The target is a PAS domain-containing protein from Hyphomonadaceae.

Target sequence: MKSQADVVRLIDAQNEIVDYWLQIRGMQAAPTRSDIDPGALRAHLGSLSILELDSSGEQATFRLVGTQLRHLIGADMRGRNIDELPASLAALWRTGLDLGAQSTGPQKGIAELADSYHAWLRLPLRADPAESSPSLMLCHDIIRRKKPRASRPLFCLNPLTGRAAAA

Starting nanobody, numbered sequentially along the chain: DVQLVESGGGVVQPGGSLRLSCVASGYSFSDYNSGWYRQAPGKEREKVAHIFFNGNTIYADSAKGRFTISRDESKNTVYLQMNSLRPEDTAAYYCRARPINTAIHYWGQGTLVTVSS

Predicted complex (target, then binder):
């Protein structure tokens, strides 16, 4: 079962950001972080984040967290590893991250959850112009409920469980 | 649940070789990032080698040229071939695995490698 209008809007947002990323990278494998003009992505800033990855991708540190994501987390995670989050919340950023880290271009998807869709986008970034192997990841993540619940929190995490098994 | 069991450790002279194995039980290795870490007494655990879900590999500077990580999916096993061993390679060696798209990871119990003259 799909809310087609909601899914279309999620795909459109992803495509807009991908088109921008492709434009600014030019002939390079990926843009630098400094190439990003926040004004060009104004409609999406709240759902953007930047992770810094070590060479194995096992250490992933927040360097920027948009306002909607800060509200979702309930804390300022800048400078902190995603694995400091409860596993279910950390999985939001891990979705598509390994694929994005091992790819030369955009990776994206729409995951169907029990009550919502998770639109995820992973775009390599270079930390500076001298970097040839991107160490940053520009992430865009939206959790969209399949039908609106005006009286509920934006994201219905079970605060008493963070012990979900792998997968 | 995934369980990881390391084996192949032992005592060896400098310049010798050992092959460590990490067998996953209860589940097929598929779509996992895996790696070998080591911890010498009084030191922090450190990454030695890593193999990504797609087969790409990376190595710590101390291991490059001497160690090789590989995977045999039919045997649910990740290997670390260690050649030209040195006393400073003495440590407990641990296997780690993390399914892609998750923040869940697994560790083995460790296998001891002692390199002594």
């Amino acid at each position: 079962m799909k809310s087609q209008a909601d899914v279309v809007r999620l795909i459109d947002a992803q495509n807009e950001i991908v088109d921008y990323w492709l434009q600014i990278r030019g002939m390079q494998a990926a843009p630098t972080r400094s190439d990003i003009d926040p004004g060009a992505l104004r409609a999406h800033l709240g759902s953007l984040s930047i992770l810094e990855l070590d060479s194995s991708g096992e250490q992933a540190t927040f360097r920027l967290v948009g306002t909607q994501l800060r509200h979702l987390i309930g804390a300022d995670m800048r400078g902190r590893n995603i694995d400091e989050l409860p596993a279910s919340l950390a999985a939001l950023w891990r979705t598509g991250l390994d694929l994005g880290a091992q790819s030369t271009g955009p990776q994206k998807g729409i995951a169907e959850l029990a009550d919502s869709y998770h639109a995820w986008l992973r775009l390599p970034l270079r930390a500076d112009p001298a970097e040839s192997s991107p160490s940053l990841m520009l992430c865009h993540d939206i959790i969209r409920r399949k039908k609106p619940r005006a009286s509920r929190p934006l994201f219905c995490l079970n605060p008493l469980t963070g012990r979900a098994a792998a997968a | 649940d995934v369980q990881l069991v390391e084996s192949g450790g032992g005592v060896v002279q400098p310049g010798g070789s050992l092959r460590l194995s990490c067998v996953a039980s209860g589940y097929s290795f598929s779509d996992y990032n895996s790696g070998w870490y080591r911890q010498a007494p009084g030191k922090e655990r450190e990454k030695v080698a890593h193999i990504f879900f797609n087969g790409n590999t990376i190595y710590a500077d101390s291991a490059k040229g001497r160690f090789t990580i590989s995977r045999d999916e039919s045997k649910n096993t990740v290997y670390l071939q260690m050649n030209s061993l040195r006393p400073e390679d003495t440590a407990a060696y641990y296997c780690r695995a993390r399914p892609i798209n998750t923040a869940i990871h697994y560790w083995g119990q460790g296998t001891l490698v002692t390199v002594s003259s």

All structures and binding effects described here are computed predictions, not measurements.

## Candidate 1

Q: What happens to binding when the nanobody carries F52S + T102I?

A: Predicted binding deteriorates sharply. The binder's F52, in CDR2, rests against target S56 and Q102, while T102, in CDR3, only grazes target R94. The variant cannot be placed reliably on the target. Losing the aromatic ring may matter, but either mutation could be responsible.

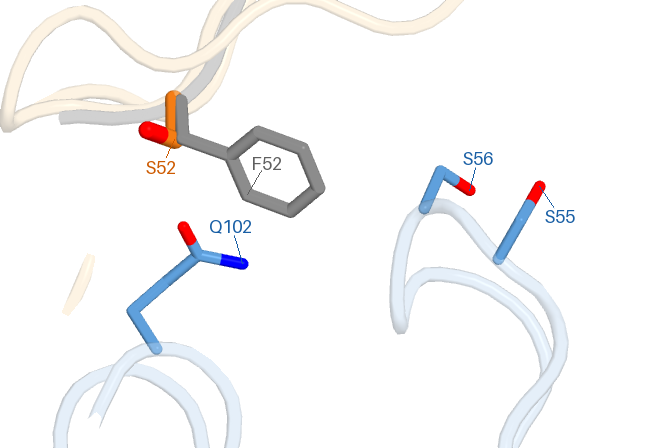
F52S overlaid on the earlier pose near target S55, S56 and Q102, with the old side chain gray, the new one orange and target residues blue. Here and below, any dashes link polar atoms that lie close in one sampled model; a bond that most other predictions lack is treated as absent in the text.

## Candidate 2

Q: Where does P99L + I100L stand relative to the running best?

A: Far behind in predicted binding. In CDR3, neither proline nor leucine at 99 makes steady target contact, and L100 lies against target D98 as isoleucine did. Binder A103, however, loses its contact with target A90, so the pair may subtly reshape the loop.

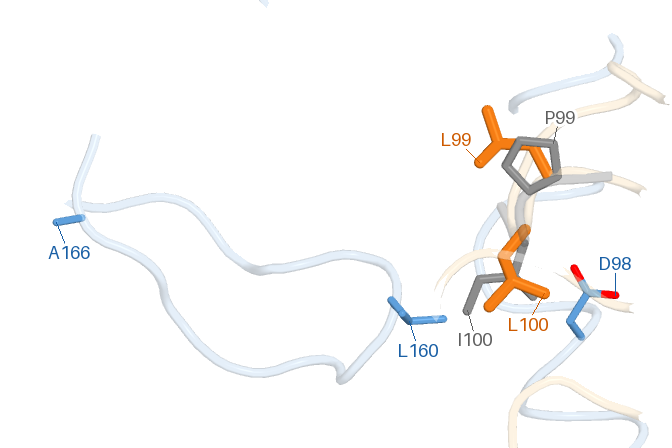
P99L + I100L, with target D98, L160 and A166.

## Candidate 3

Q: Is F52N + N54T + I58A a stronger or a weaker binder than the running best?

A: A stronger one, by prediction, and all three CDR2 mutations carry forward. N52 stays against target S56 and adds a hydrogen bond to its backbone. T54 hydrogen-bonds to target Q102, which asparagine only brushed. The smaller A58 meets target D54 and S56 instead of S55 and S56.

Nearby, binder K47 and H50 trade contacts with target S56 for Q59, and the backbone of binder T57 bonds to target S55. Compact, mostly polar side chains seem to suit this polar surface, though no single mutation can take the credit.

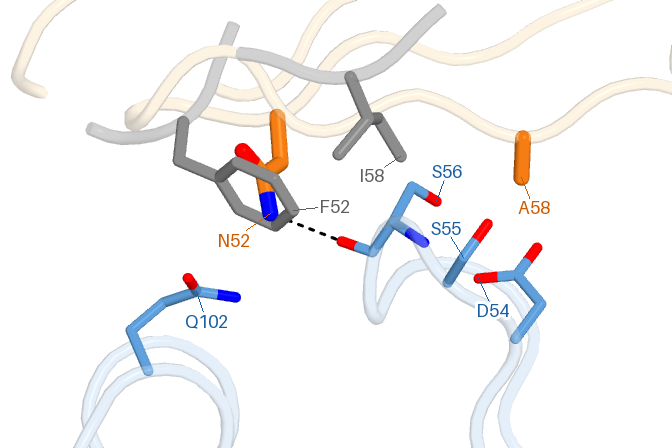
F52N + I58A, with target D54, S55, S56 and Q102.

## Candidate 4

Q: With N56P + H105Y, would the binder hold the target more firmly?

A: No, it is predicted to hold far less firmly. Proline at CDR2 position 56 removes a hydrogen bond to target Q102. In CDR3, Y105 gains one to target D83, which histidine barely reached. But the binder shifts, its K47 loses a salt bridge with target D54, and both K47 and H50 leave target Q59. The new bond apparently cannot offset those losses.

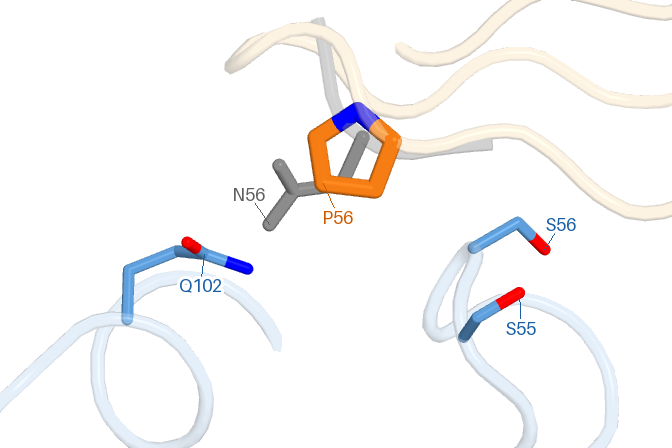
N56P, with target S55, S56 and Q102.

## Candidate 5

Q: Would you expect T102I + A103S to destabilise the complex?

A: Yes, the modelled complex is greatly destabilised, with no dependable pose. In the running best, CDR3's T102 skims target R94 and D98, and A103 nestles against the helical target residues A90 and A91. A serine hydroxyl may suit that nonpolar patch poorly, although T102I, shared with candidate 1, is also suspect.

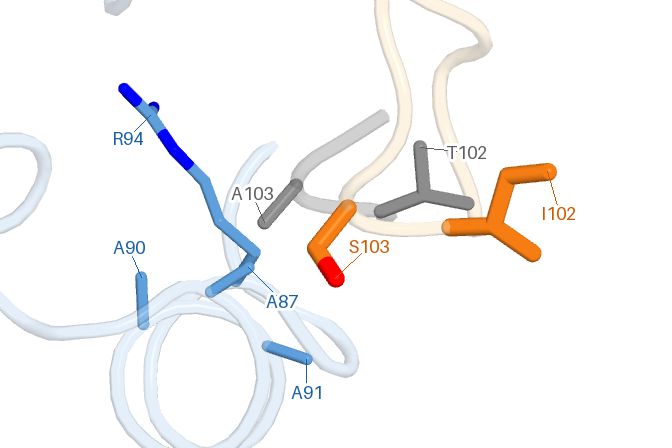
T102I + A103S overlaid on the earlier pose, with target A87, A90, A91 and R94.

## Candidate 6

Q: How does binding respond to T54P + R96I + N101S?

A: It is predicted to fall steeply, and the binder's placement becomes uncertain. All three original residues make polar contacts: T54 bonds to target Q102, R96 in CDR3 forms a salt bridge with target E58, and N101 bonds to the target backbone at L97, D98 and L99. Removing a hydroxyl, a charge and an amide together plausibly costs too much.

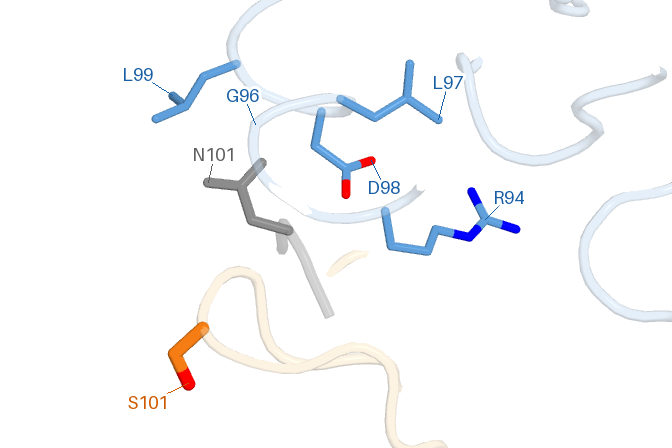
N101S overlaid on the earlier pose, with target G96, L97, D98 and L99.

## Candidate 7

Q: Where does N101S + T102Y rank against the running best?

A: Far behind in predicted binding, with no trustworthy pose. Serine may be too short to reproduce the bonds from binder N101 to the target backbone. Tyrosine also adds bulk where T102 lightly touched target R94 and D98, so the two effects remain entangled.

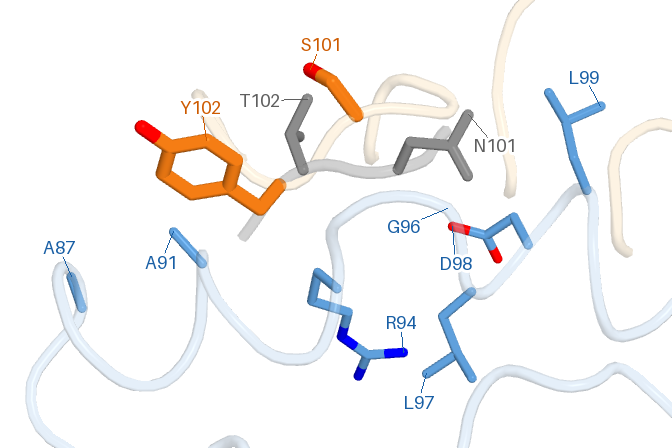
N101S + T102Y overlaid on the earlier pose, with target A91, R94 and G96 through L99.

## Candidate 8

Q: Which better describes F53I + R96G + R98M, stronger or weaker than the running best?

A: Much weaker, according to the prediction, which finds no convincing pose. Binder F53, in CDR2, covers target D98, L99 and Q102. In CDR3, R96 and R98 both form salt bridges with target E58, and R98 also pairs with target D98. Losing both charges probably outweighs any relief of the repulsion between binder R98 and target R94.

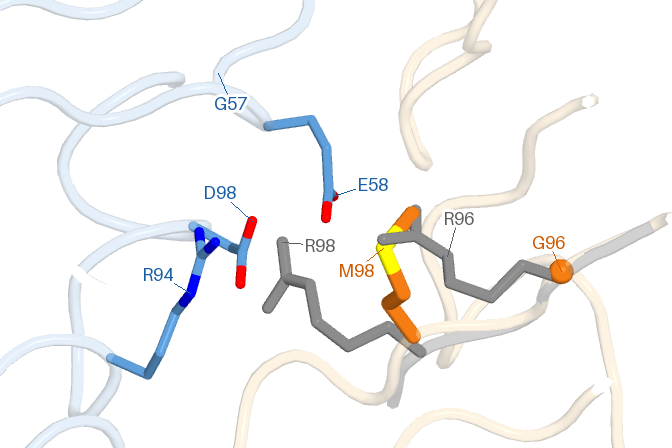
R96G + R98M overlaid on the earlier pose, with target G57, E58, R94 and D98.

## Candidate 9

Q: Would S34M + P99I give the binder a firmer grip?

A: Yes, the predicted grip is firmer, and both mutations join the running best. Neither position 34 in CDR1 nor 99 in CDR3 steadily touches the target, before or after. Binder N33 gains a hydrogen bond to target E58, while binder R96 loses its packing there but keeps the salt bridge. The benefit may come indirectly through loop shape, but the contacts do not settle it.

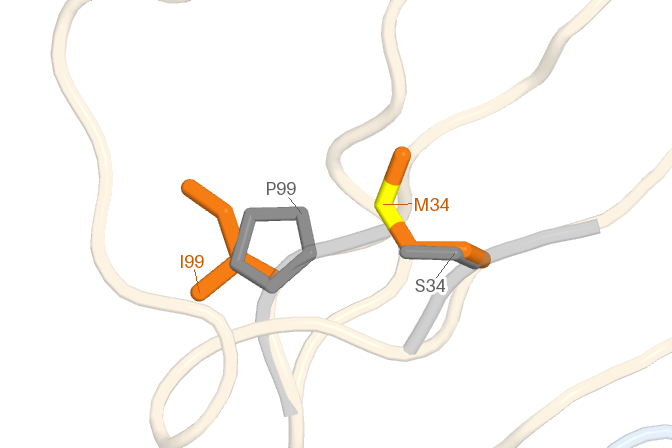
S34M + P99I, with no target residue close enough to draw.

## Candidate 10

Q: Is N33H + A58K likely to destabilise the complex?

A: Yes, the predicted loss is large, and no reliable pose emerges. Binder N33, in CDR1, hydrogen-bonds to both target E58 and D98, a geometry histidine may not match. Lysine at binder position 58 could in principle pair with target D54, but may fit poorly where alanine sits against D54 and S56.

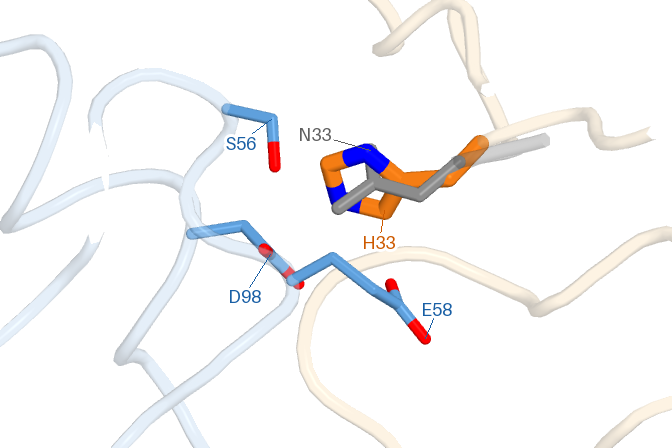
N33H, with target S56, E58 and D98.

## Candidate 11

Q: What does Y32F + H50N do to binding?

A: Predicted binding improves, and the pair carries forward. CDR1 position 32 has no steady target contact in either form. In CDR2, N50 keeps histidine's contact with target E58 and adds a hydrogen bond to target Q59. The binder's framework residue Y37 also bonds to Q59, while its F53 loses contact with target L99. The new bonds are a plausible explanation, though Y32F could contribute indirectly.

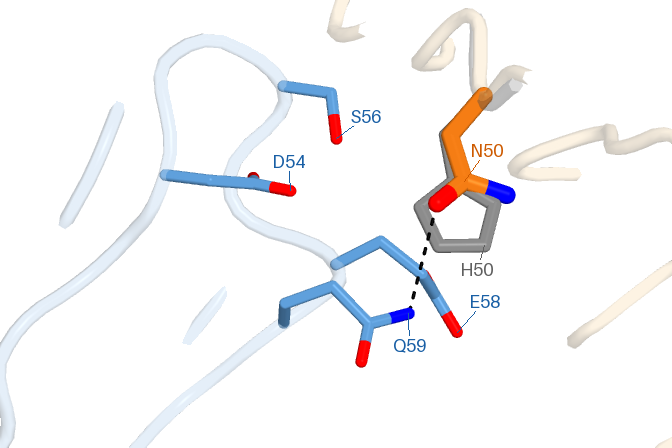
H50N, with target D54, S56, E58 and Q59.

## Candidate 12

Q: How does I100A + T102R compare with the running best?

A: It falls far behind in predicted binding and lacks a credible pose. Alanine removes most of the side chain that binder I100 lays against target D98. Arginine at 102 brings a positive charge to a position bordering target R94, where it may be repelled.

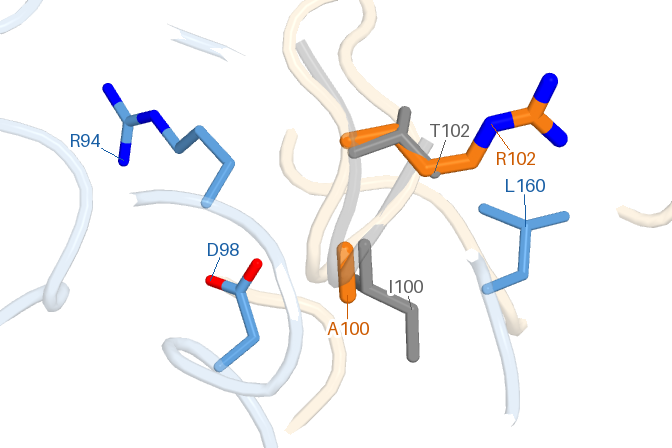
I100A + T102R overlaid on the earlier pose, with target R94, D98 and L160.

## Candidate 13

Q: Does I100V + N101G + T102D make a stronger or a weaker binder?

A: A far weaker one is predicted, with its position unresolved. Valine shortens the side chain facing target D98, and glycine removes the amide that bonds to the target backbone at D98 and L99. Aspartate at 102 might attract target R94, but any such benefit fails to rescue this combination.

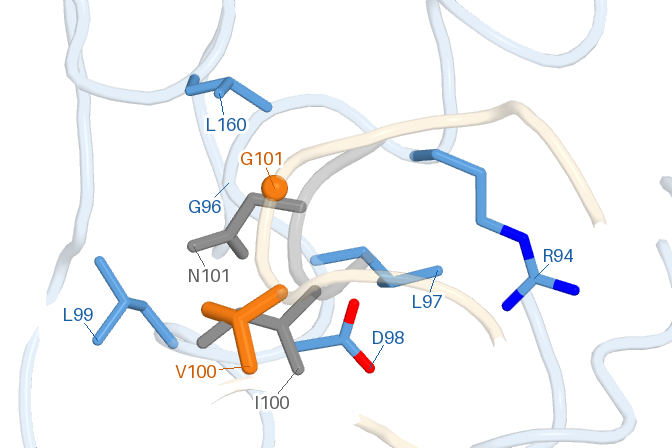
I100V + N101G overlaid on the earlier pose, with target R94 and G96 through L99.

## Candidate 14

Q: Would the binder hold on more tightly with Y27E + N52L + F53R?

A: No, its modelled hold is much looser. L52 touches target S56, G57 and E58 but cannot make asparagine's hydrogen bond. R53 hardly reaches target Q102, whereas phenylalanine lay against both D98 and Q102, and binder T54 loses its bond to Q102 too. CDR1 position 27 makes no steady contact either way, so the CDR2 changes are the likelier cause.

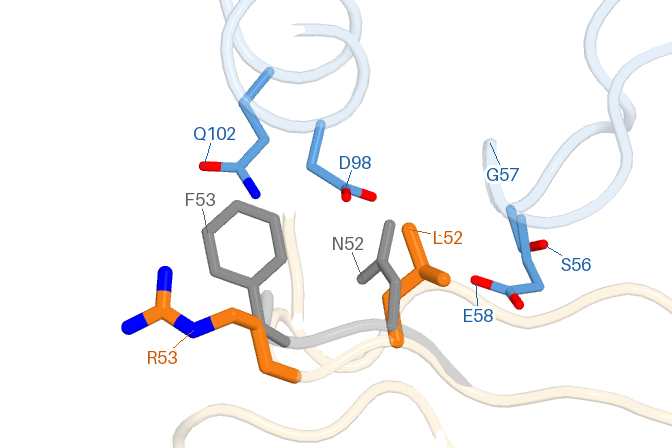
N52L + F53R, with target S56, G57, E58, D98 and Q102.

## Candidate 15

Q: Should we expect N50L + N52Y + R96K to destabilise the complex?

A: Yes, it is predicted to be far less stable, with no well-defined pose. The binder gives up the amides that bond to target Q59 and the backbone of target S56. Lysine keeps the charge at 96 but may not reproduce arginine's salt bridge with target E58.

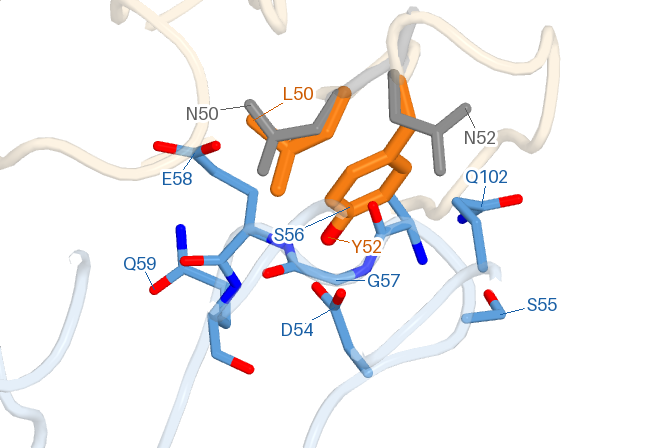
N50L + N52Y overlaid on the earlier pose, with target D54 through Q59 and Q102.

## The final design

Candidate 11 is the overall best, with predicted binding far better than the starting nanobody's. It carries Y32F + S34M + H50N + F52N + N54T + I58A + P99I, and its interface is modelled with confidence.

Final sequence: DVQLVESGGGVVQPGGSLRLSCVASGYSFSDFNMGWYRQAPGKEREKVANINFTGNTAYADSAKGRFTISRDESKNTVYLQMNSLRPEDTAAYYCRARIINTAIHYWGQGTLVTVSS

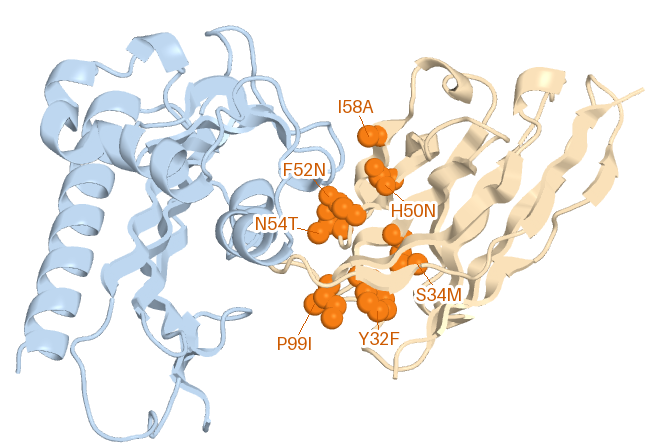
The final complex, with the target pale blue, the binder pale orange and side chains that differ from the start as orange spheres.

## What this target wants

Along the target's D54 to Q59 loop, the predictions favor hydrogen bonding and compact CDR2 side chains: asparagines at binder positions 50 and 52 and alanine at 58, supported by framework Y37 and K47. Beside target Q102, they favor the binder's aromatic F53 and hydrogen-bonding T54.

The target's acidic E58 and D98 are met by the binder's positive R96 and R98 and the amide of N33. Further along CDR3, I100 supplies a branched nonpolar surface, N101 bonds to the target backbone, and little A103 fits against target A90 and A91.

The predictions argue against stripping those charges and amides, introducing proline at binder position 54 or 56, or treating its lightly contacting T102 as free to change, since every candidate that alters it loses a reliable pose. Because the mutations always come in groups, these preferences for individual positions remain inferences.